Nanobody variants against a bacterial VOC family protein

Target, a bacterial VOC family protein: MTIINPINYDQIDHVVLRARDIDIMLTFYRDVLGCEVVKHNEPMGLYHLRAGSSMIDLVDMNGKLGPDGGAAPGLEGHNMDHFALRLTRFDGPALQAWFSQQGVEVGGEVQRFGAKGDGPSMYLNDPEGNRLELKGPEKIAT

Starting nanobody, numbered sequentially along the chain: EVQLVESGGGVVQPGGSLRLSCVASRIIIKNNNMAWYRQTPGNQRDWLATILSGGGALYADSVKGRFTVSRDNAKNTVYLQMNSLRPEDTALYYCRDLRGDYWGQGTLVTVSS

The two are predicted to dock like this:
């Protein structure tokens, strides 16, 4: 009997970042990036933040889950290379103005490949140096 | 050796103001996020404010509107302007370099009548 691969992907549901200072990271993701804290598992030190249809989770390094990943993330070992948040609209000048107002350095607008094809992209860092990408939808040539 | 040296602490009446300074040596802080914390005896350090390398500021809710963090990269210095001080702001105040995870020795602020 041949088993057909039963895995049917929809999307990445969430990513989890380990945070050396949870209060700083929560403040940035909530106030600068506009994510909503939708759940907090206090015993585990785990916060769930909504970013559209997906989630970003933050693990407090001082909470119960923090030690499981070994040494804290930092200059010698990153959480990951980067992750990308897809925006429903991408207005490069408006994003640059917003981040300038917030005092957050951002990279220039560049076309980059992603899950829905090529589209505008902009890099930034969170307060603990994790690299993020804001990715716009594919622009349809007309 | 990297050093962060806080200064500007002292005794002040409720409603008063103080400006704390943090001077860094043996590192250049212009590309670093820097933060202020405070600690009372028997408690962990509480985050107050962060000044990002790009000049933006993040604040804990407990001090928002009363405290202002800033930086002067030419002087390799971070400041905390504290206004409308309350007795519960009495603590040892620390500066932290978030990139290298260095701490200063602290400067004492006492708010009392």

All structures and changes in binding described here came from computation, not from experiment.

The first variant combined N33Y in CDR1 with G56T in CDR2. The binder's Asn33 had hydrogen-bonded to the backbone of target Pro127, and its Gly56 had made a backbone-to-backbone hydrogen bond with target Gly103. Put simply, the pair was predicted to make the binder stick far less tightly. No reliable pose emerged. Either larger side chain might have crowded the interface, and the starting design remained the template.

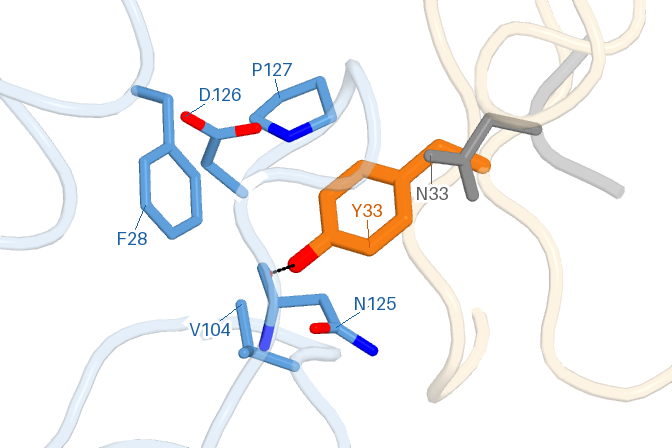
N33Y near target Phe28, Val104 and Pro127, with the old side chain in gray, the new one in orange and the target's residues in blue. The close-ups each come from a single predicted structure, whose polar contacts are dashed; the text goes by what most predictions agree on, which may be fewer bonds.

N33V came next, with G100Y in CDR3. Asn33 had its hydrogen bond to target Pro127, while Gly100 had no consistent contact. Relative to the template, these swaps strengthened the predicted association, and both were carried forward. Val33 rested against Pro127 and Tyr100 against target Leu75, so added nonpolar contact probably helped. The binder's Gly54 and Gly55 also gained backbone hydrogen bonds to target Gly103. On the other side of the balance, its Lys64 lost a salt bridge to target Asp31, and its Arg96 came near the like-charged target Arg20.

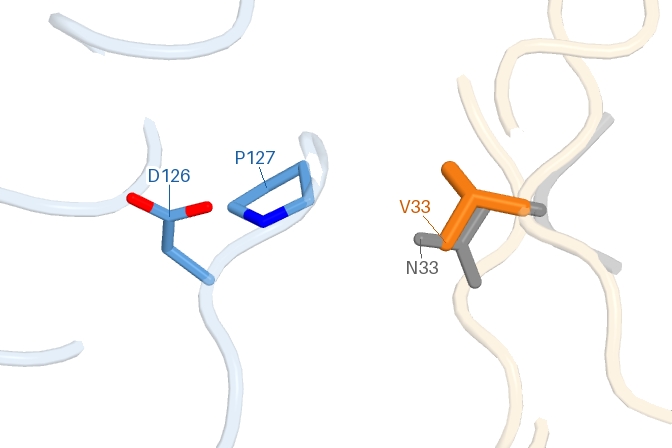
N33V beside target Asp126 and Pro127.

N31T in CDR1 was paired with G56D. Asn31 had only grazed target Glu105, and Gly56 had bonded to the backbone of target Gly103. The swaps greatly weakened predicted binding and were dropped. The model could not place the binder with confidence. Since Asn31 had contributed little contact, suspicion fell on the loss of Gly56, whose lack of a side chain may have let the two backbones meet.

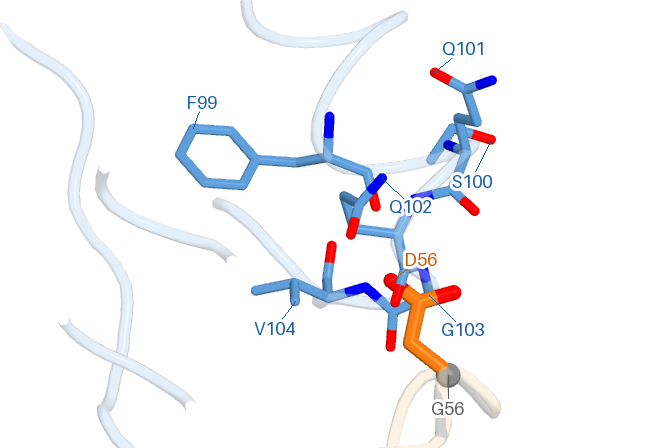
G56D near target Gln102, Gly103 and Val104, with the variant laid onto the earlier design's pose.

S53T and G54A changed neighbors in CDR2. Ser53 had brushed target Glu105, and Gly54 had a backbone hydrogen bond to target Gly103. This variant roughly matched the template in predicted binding and was not adopted. Thr53 still only skimmed Glu105, while Ala54 lay against target Gly103, Val104 and Glu105. That packing may have been offset by the loss of the backbone bonds from binder positions 54 and 55, and of a salt bridge between binder Asp101 and target Arg20.

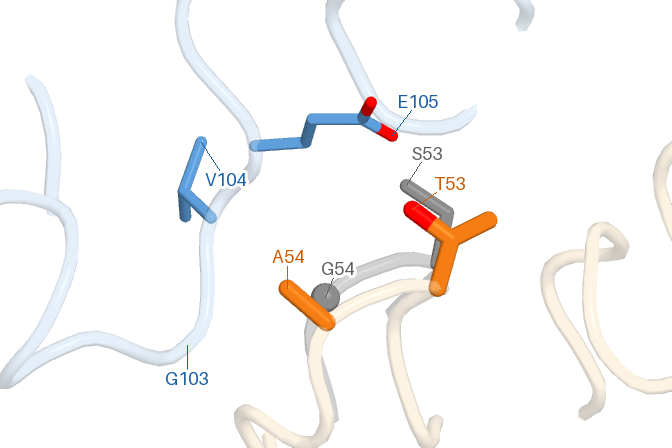
G54A and S53T beside target Gly103, Val104 and Glu105.

T50S in CDR2 and L98V in CDR3 shortened two side chains that had both leaned on Ile24, in a target helix. Leu98 had also hydrogen-bonded through its backbone to target Arg20. The modelled interface was likely worse than the template's, and neither swap was kept. Val98 retained the backbone bond but no longer packed against Ile24, and Ser50 hardly reached it. The binder's Asp101 also lost its salt bridge. Leaving Ile24 less covered was a plausible cause.

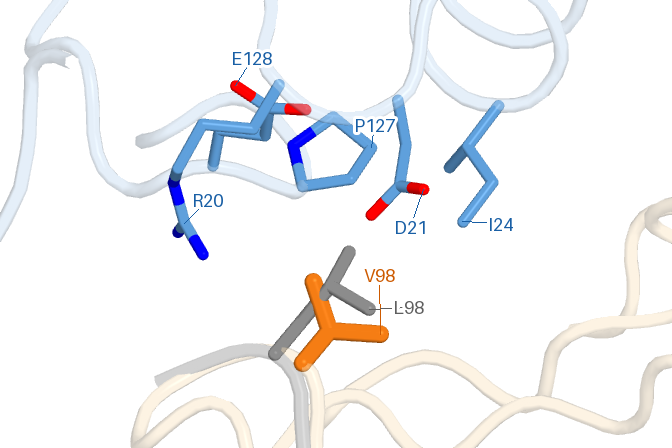
L98V among target Arg20, Asp21, Ile24 and Pro127.

T50S was then combined with L52V in CDR2. Thr50 had contacted target Ile24, and Leu52 had sat against target Phe28 and Pro127. The predicted interaction lost strength against the template, which stayed in place. Ser50 again made only slight contact, Val52 merely brushed target Gly103 and Val104, and the binder's Asp101 again lost its bridge. Valine seemed too short to span the hydrophobic patch, although T50S, common to this variant and the previous one, could have contributed to both declines.

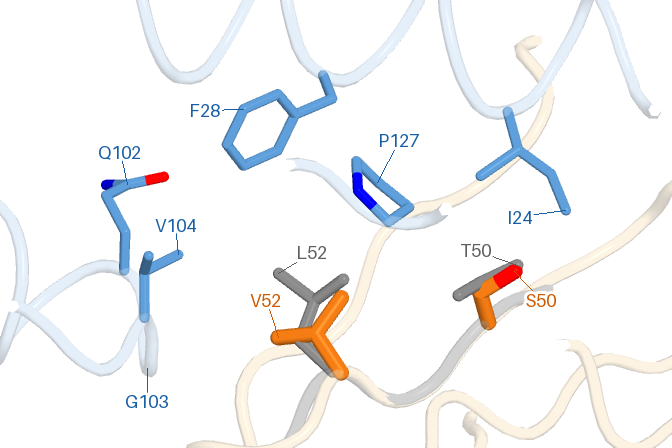
L52V and T50S near target Ile24, Phe28, Val104 and Pro127.

G54H was tried with L58D, both in CDR2. Gly54 had bonded to the backbone of target Gly103, and Leu58 had covered Thr27 and Phe28 on the target helix. In short, the binder was expected to hold on much less tightly, and the variant was set aside. It gave no dependable pose. A carboxylate is costly to bury against a phenylalanine ring, and histidine may also have been too bulky at position 54.

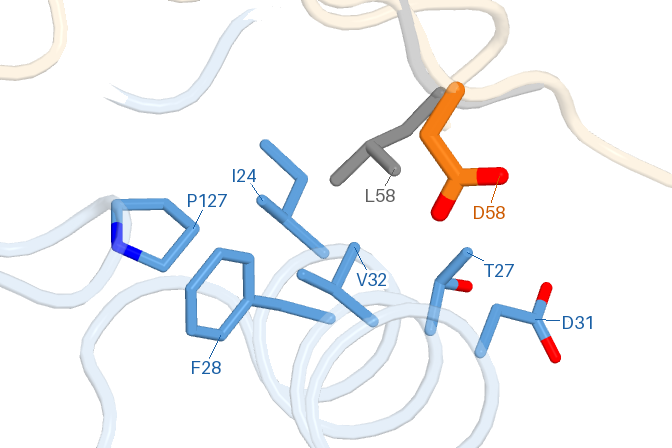
L58D near target Thr27, Phe28 and Asp31, with the variant laid onto the earlier design's pose.

S53T returned alongside D101E in CDR3. Ser53 had lightly touched target Glu105, and Asp101 had formed a salt bridge with target Arg20. Compared with the template, the pair strengthened the computed association, and this variant became the new template. Thr53 hydrogen-bonded to Glu105, while Glu101 kept the salt bridge and also packed along Arg20. Glutamate's extra methylene probably gave it a more comfortable reach, though the two swaps were not tested separately.

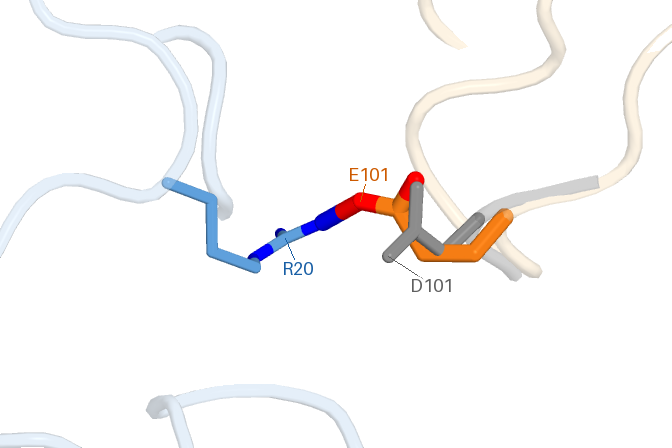
D101E beside target Arg20.

V33N and E101D restored two starting residues. Val33 had rested on target Pro127, and Glu101 had both packed and paired its charge with target Arg20. The reversions weakened predicted binding and were discarded. Asn33 regained its hydrogen bond to the Pro127 backbone, but Asp101 scarcely reached Arg20, and the binder's Leu52 came away from target Phe28. The recovered hydrogen bond apparently did not make up for the lost packing and salt bridge.

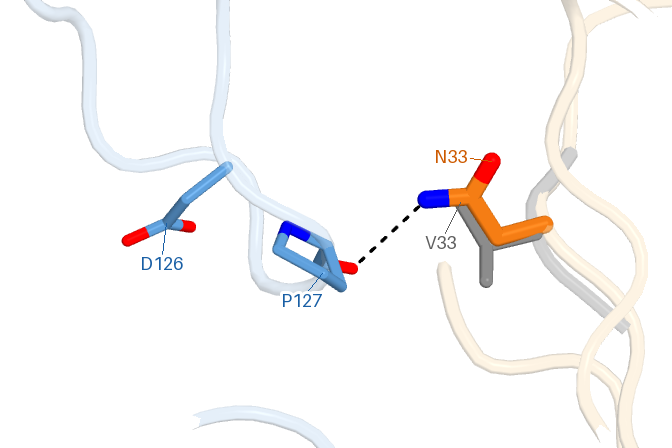
V33N beside target Asp126 and Pro127.

G54L was paired with E101S. In this template Gly54 had only grazed target Gly103 and Glu105, while Glu101 had held target Arg20. The variant fell far short of the template in predicted binding and was not kept. Leu54 did pack against Gly103 and Glu105, but Ser101 found no stable partner. The binder also lost the contact of Leu52 with target Phe28, and the hydrogen bonds from Thr53 to Glu105 and Gly55 to Gly103. Removing the charge probably hurt, and leucine may have displaced CDR2.

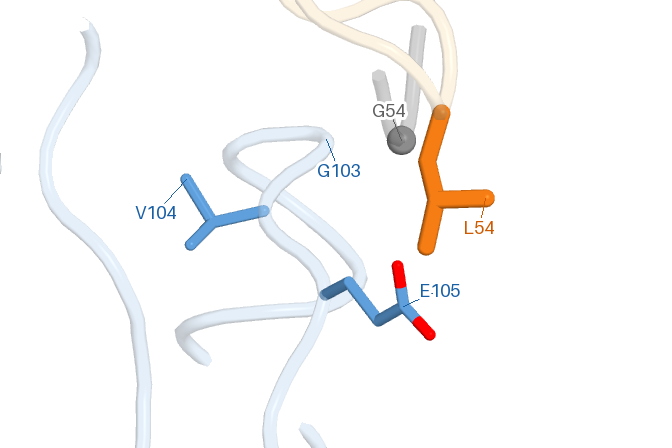
G54L beside target Gly103, Val104 and Glu105.

A35W in CDR1 came with G56A. Ala35 had made faint contact with target Ile24, and Gly56 had its backbone bond to target Gly103. The computed interface was likely much worse than the template's, so both swaps were dropped. No trustworthy pose was found. Tryptophan may not have fitted the space by Ile24, or even a methyl group may have been too much at position 56.

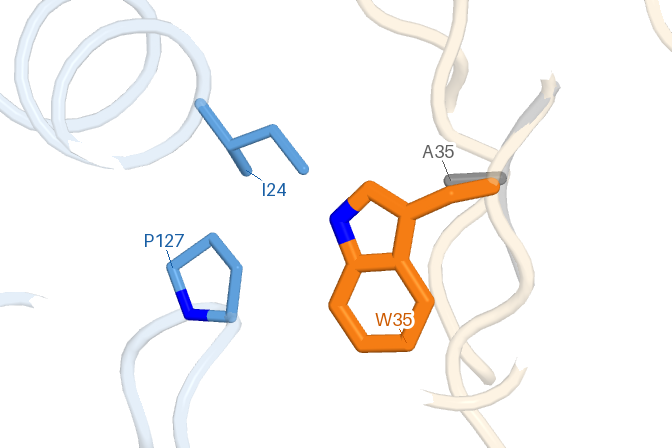
A35W near target Ile24 and Pro127, with the variant laid onto the earlier design's pose.

G54S was combined with Y100W. Gly54 had skimmed target Gly103 and Glu105, and Tyr100 had lain against target Leu75. The predicted interaction lost a great deal of strength, and the template was retained. The binder could not be placed reliably, so there were no new contacts to explain why two fairly modest swaps cost so much.

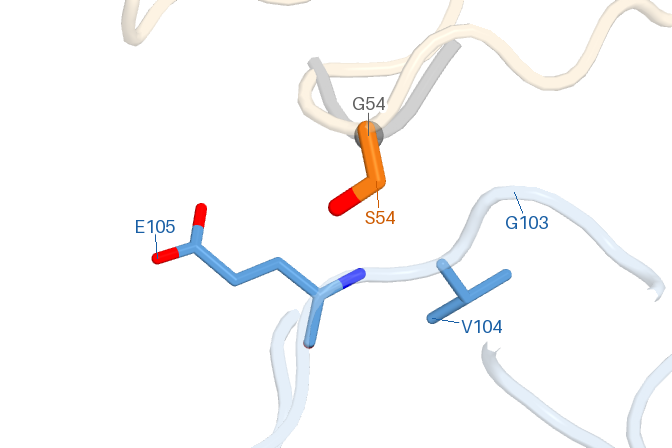
G54S near target Gly103, Val104 and Glu105.

T53R and G56L put long side chains into CDR2. Thr53 had hydrogen-bonded to target Glu105, and Gly56 to the backbone of target Gly103. Put simply, the model had this binder sticking far less tightly, and it was abandoned. Arginine could in principle have paired with Glu105, but no convincing pose appeared. Threonine, aspartate, alanine and leucine at position 56 had now all accompanied this outcome, suggesting a need for glycine, although each had come with a second swap.

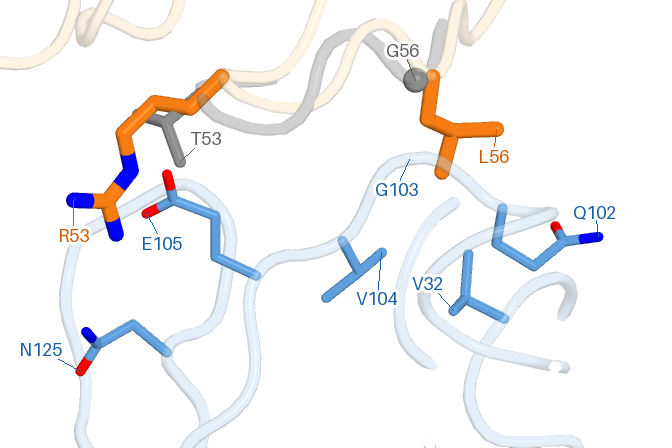
G56L and T53R near target Gln102, Gly103, Val104 and Glu105.

T50V was tried with G54A. In the template, Thr50 had only just reached target Ile24, and Gly54 had brushed target Gly103 and Glu105. Relative to that design, the swaps strengthened the predicted association, and both were carried forward. Val50 packed against Ile24, and Ala54 against target Gly103, Val104 and Glu105, while the binder's Thr53 and Gly55 lost their hydrogen bonds. Replacing threonine's hydroxyl with a methyl probably suited the nonpolar isoleucine. G54A had earlier been part of a neutral variant, which hinted at a role for Val50, but the background differed.

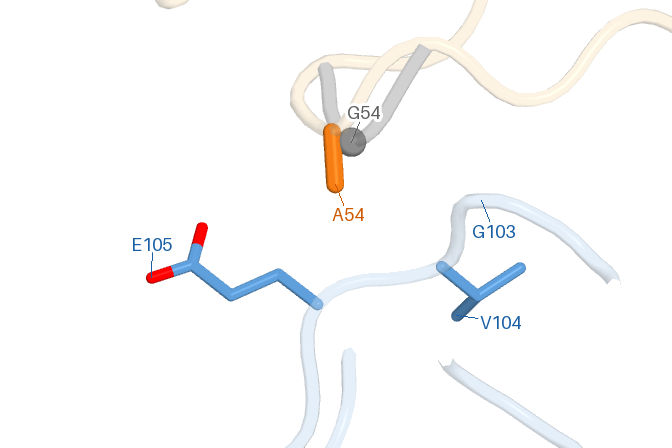
G54A beside target Gly103, Val104 and Glu105.

T53Y was paired with R96G in CDR3. Thr53 had lightly touched target Glu105, and Arg96 had formed a salt bridge with target Asp21 while lying near target Arg20. The swaps sharply weakened predicted binding and were not kept. No reliable pose remained. Losing the bridge may have outweighed any relief of the repulsion between arginines, or tyrosine may have crowded CDR2.

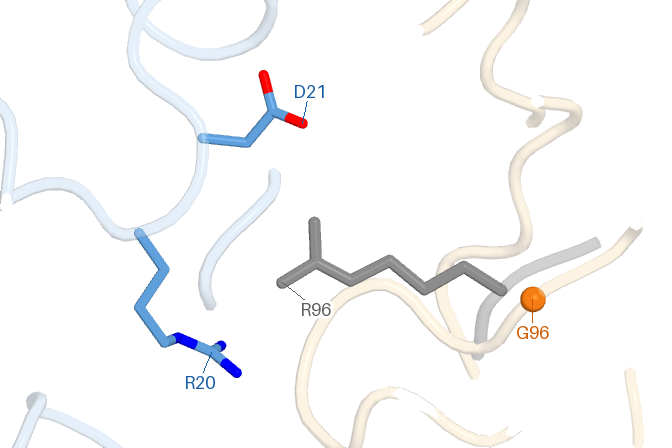
R96G near target Arg20 and Asp21.

The best design overall carried N33V, T50V, S53T, G54A, G100Y and D101E. It was predicted to bind far better than the starting nanobody, with moderate confidence in the modelled interface.

Final sequence: EVQLVESGGGVVQPGGSLRLSCVASRIIIKNNVMAWYRQTPGNQRDWLAVILTAGGALYADSVKGRFTVSRDNAKNTVYLQMNSLRPEDTALYYCRDLRYEYWGQGTLVTVSS

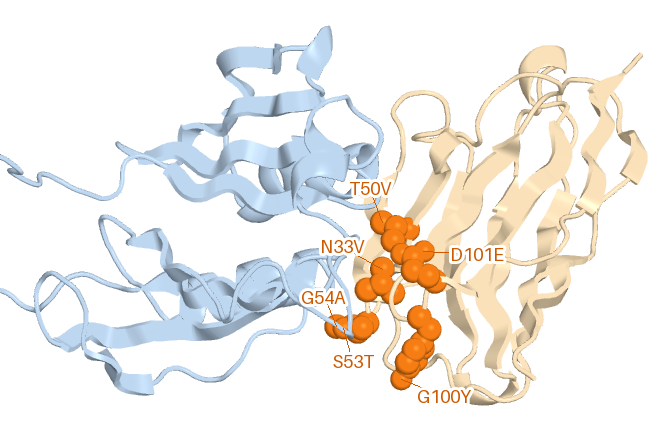
The whole final complex, with the target in pale blue, the binder in pale orange and the side chains that differ from the start as orange spheres.

Taken together, the predictions favored nonpolar cover for the target's Ile24, Thr27, Phe28 and Pro127, supplied by the binder's Val33, Val50, Leu52, Leu58 and Leu98, along with the untested framework residue Trp47. Around that patch, they favored Glu101 against target Arg20, Arg96 against target Asp21, and Tyr100 beside Arg99 on target Leu75. Framework Tyr37, also untested, hydrogen-bonded to Asp21. Along the target loop from Gly103 to Glu105, they favored small binder residues: threonine or serine at 53, alanine or glycine at 54, and glycine at 56 for its backbone hydrogen bond.

The predictions argued against any side chain at binder position 56, bulky residues at 35, 53 or 54, shorter or more polar residues on the hydrophobic patch, and removal of the charges at 96 and 101. Because every variant carried two swaps, these preferences for individual positions remained inferences.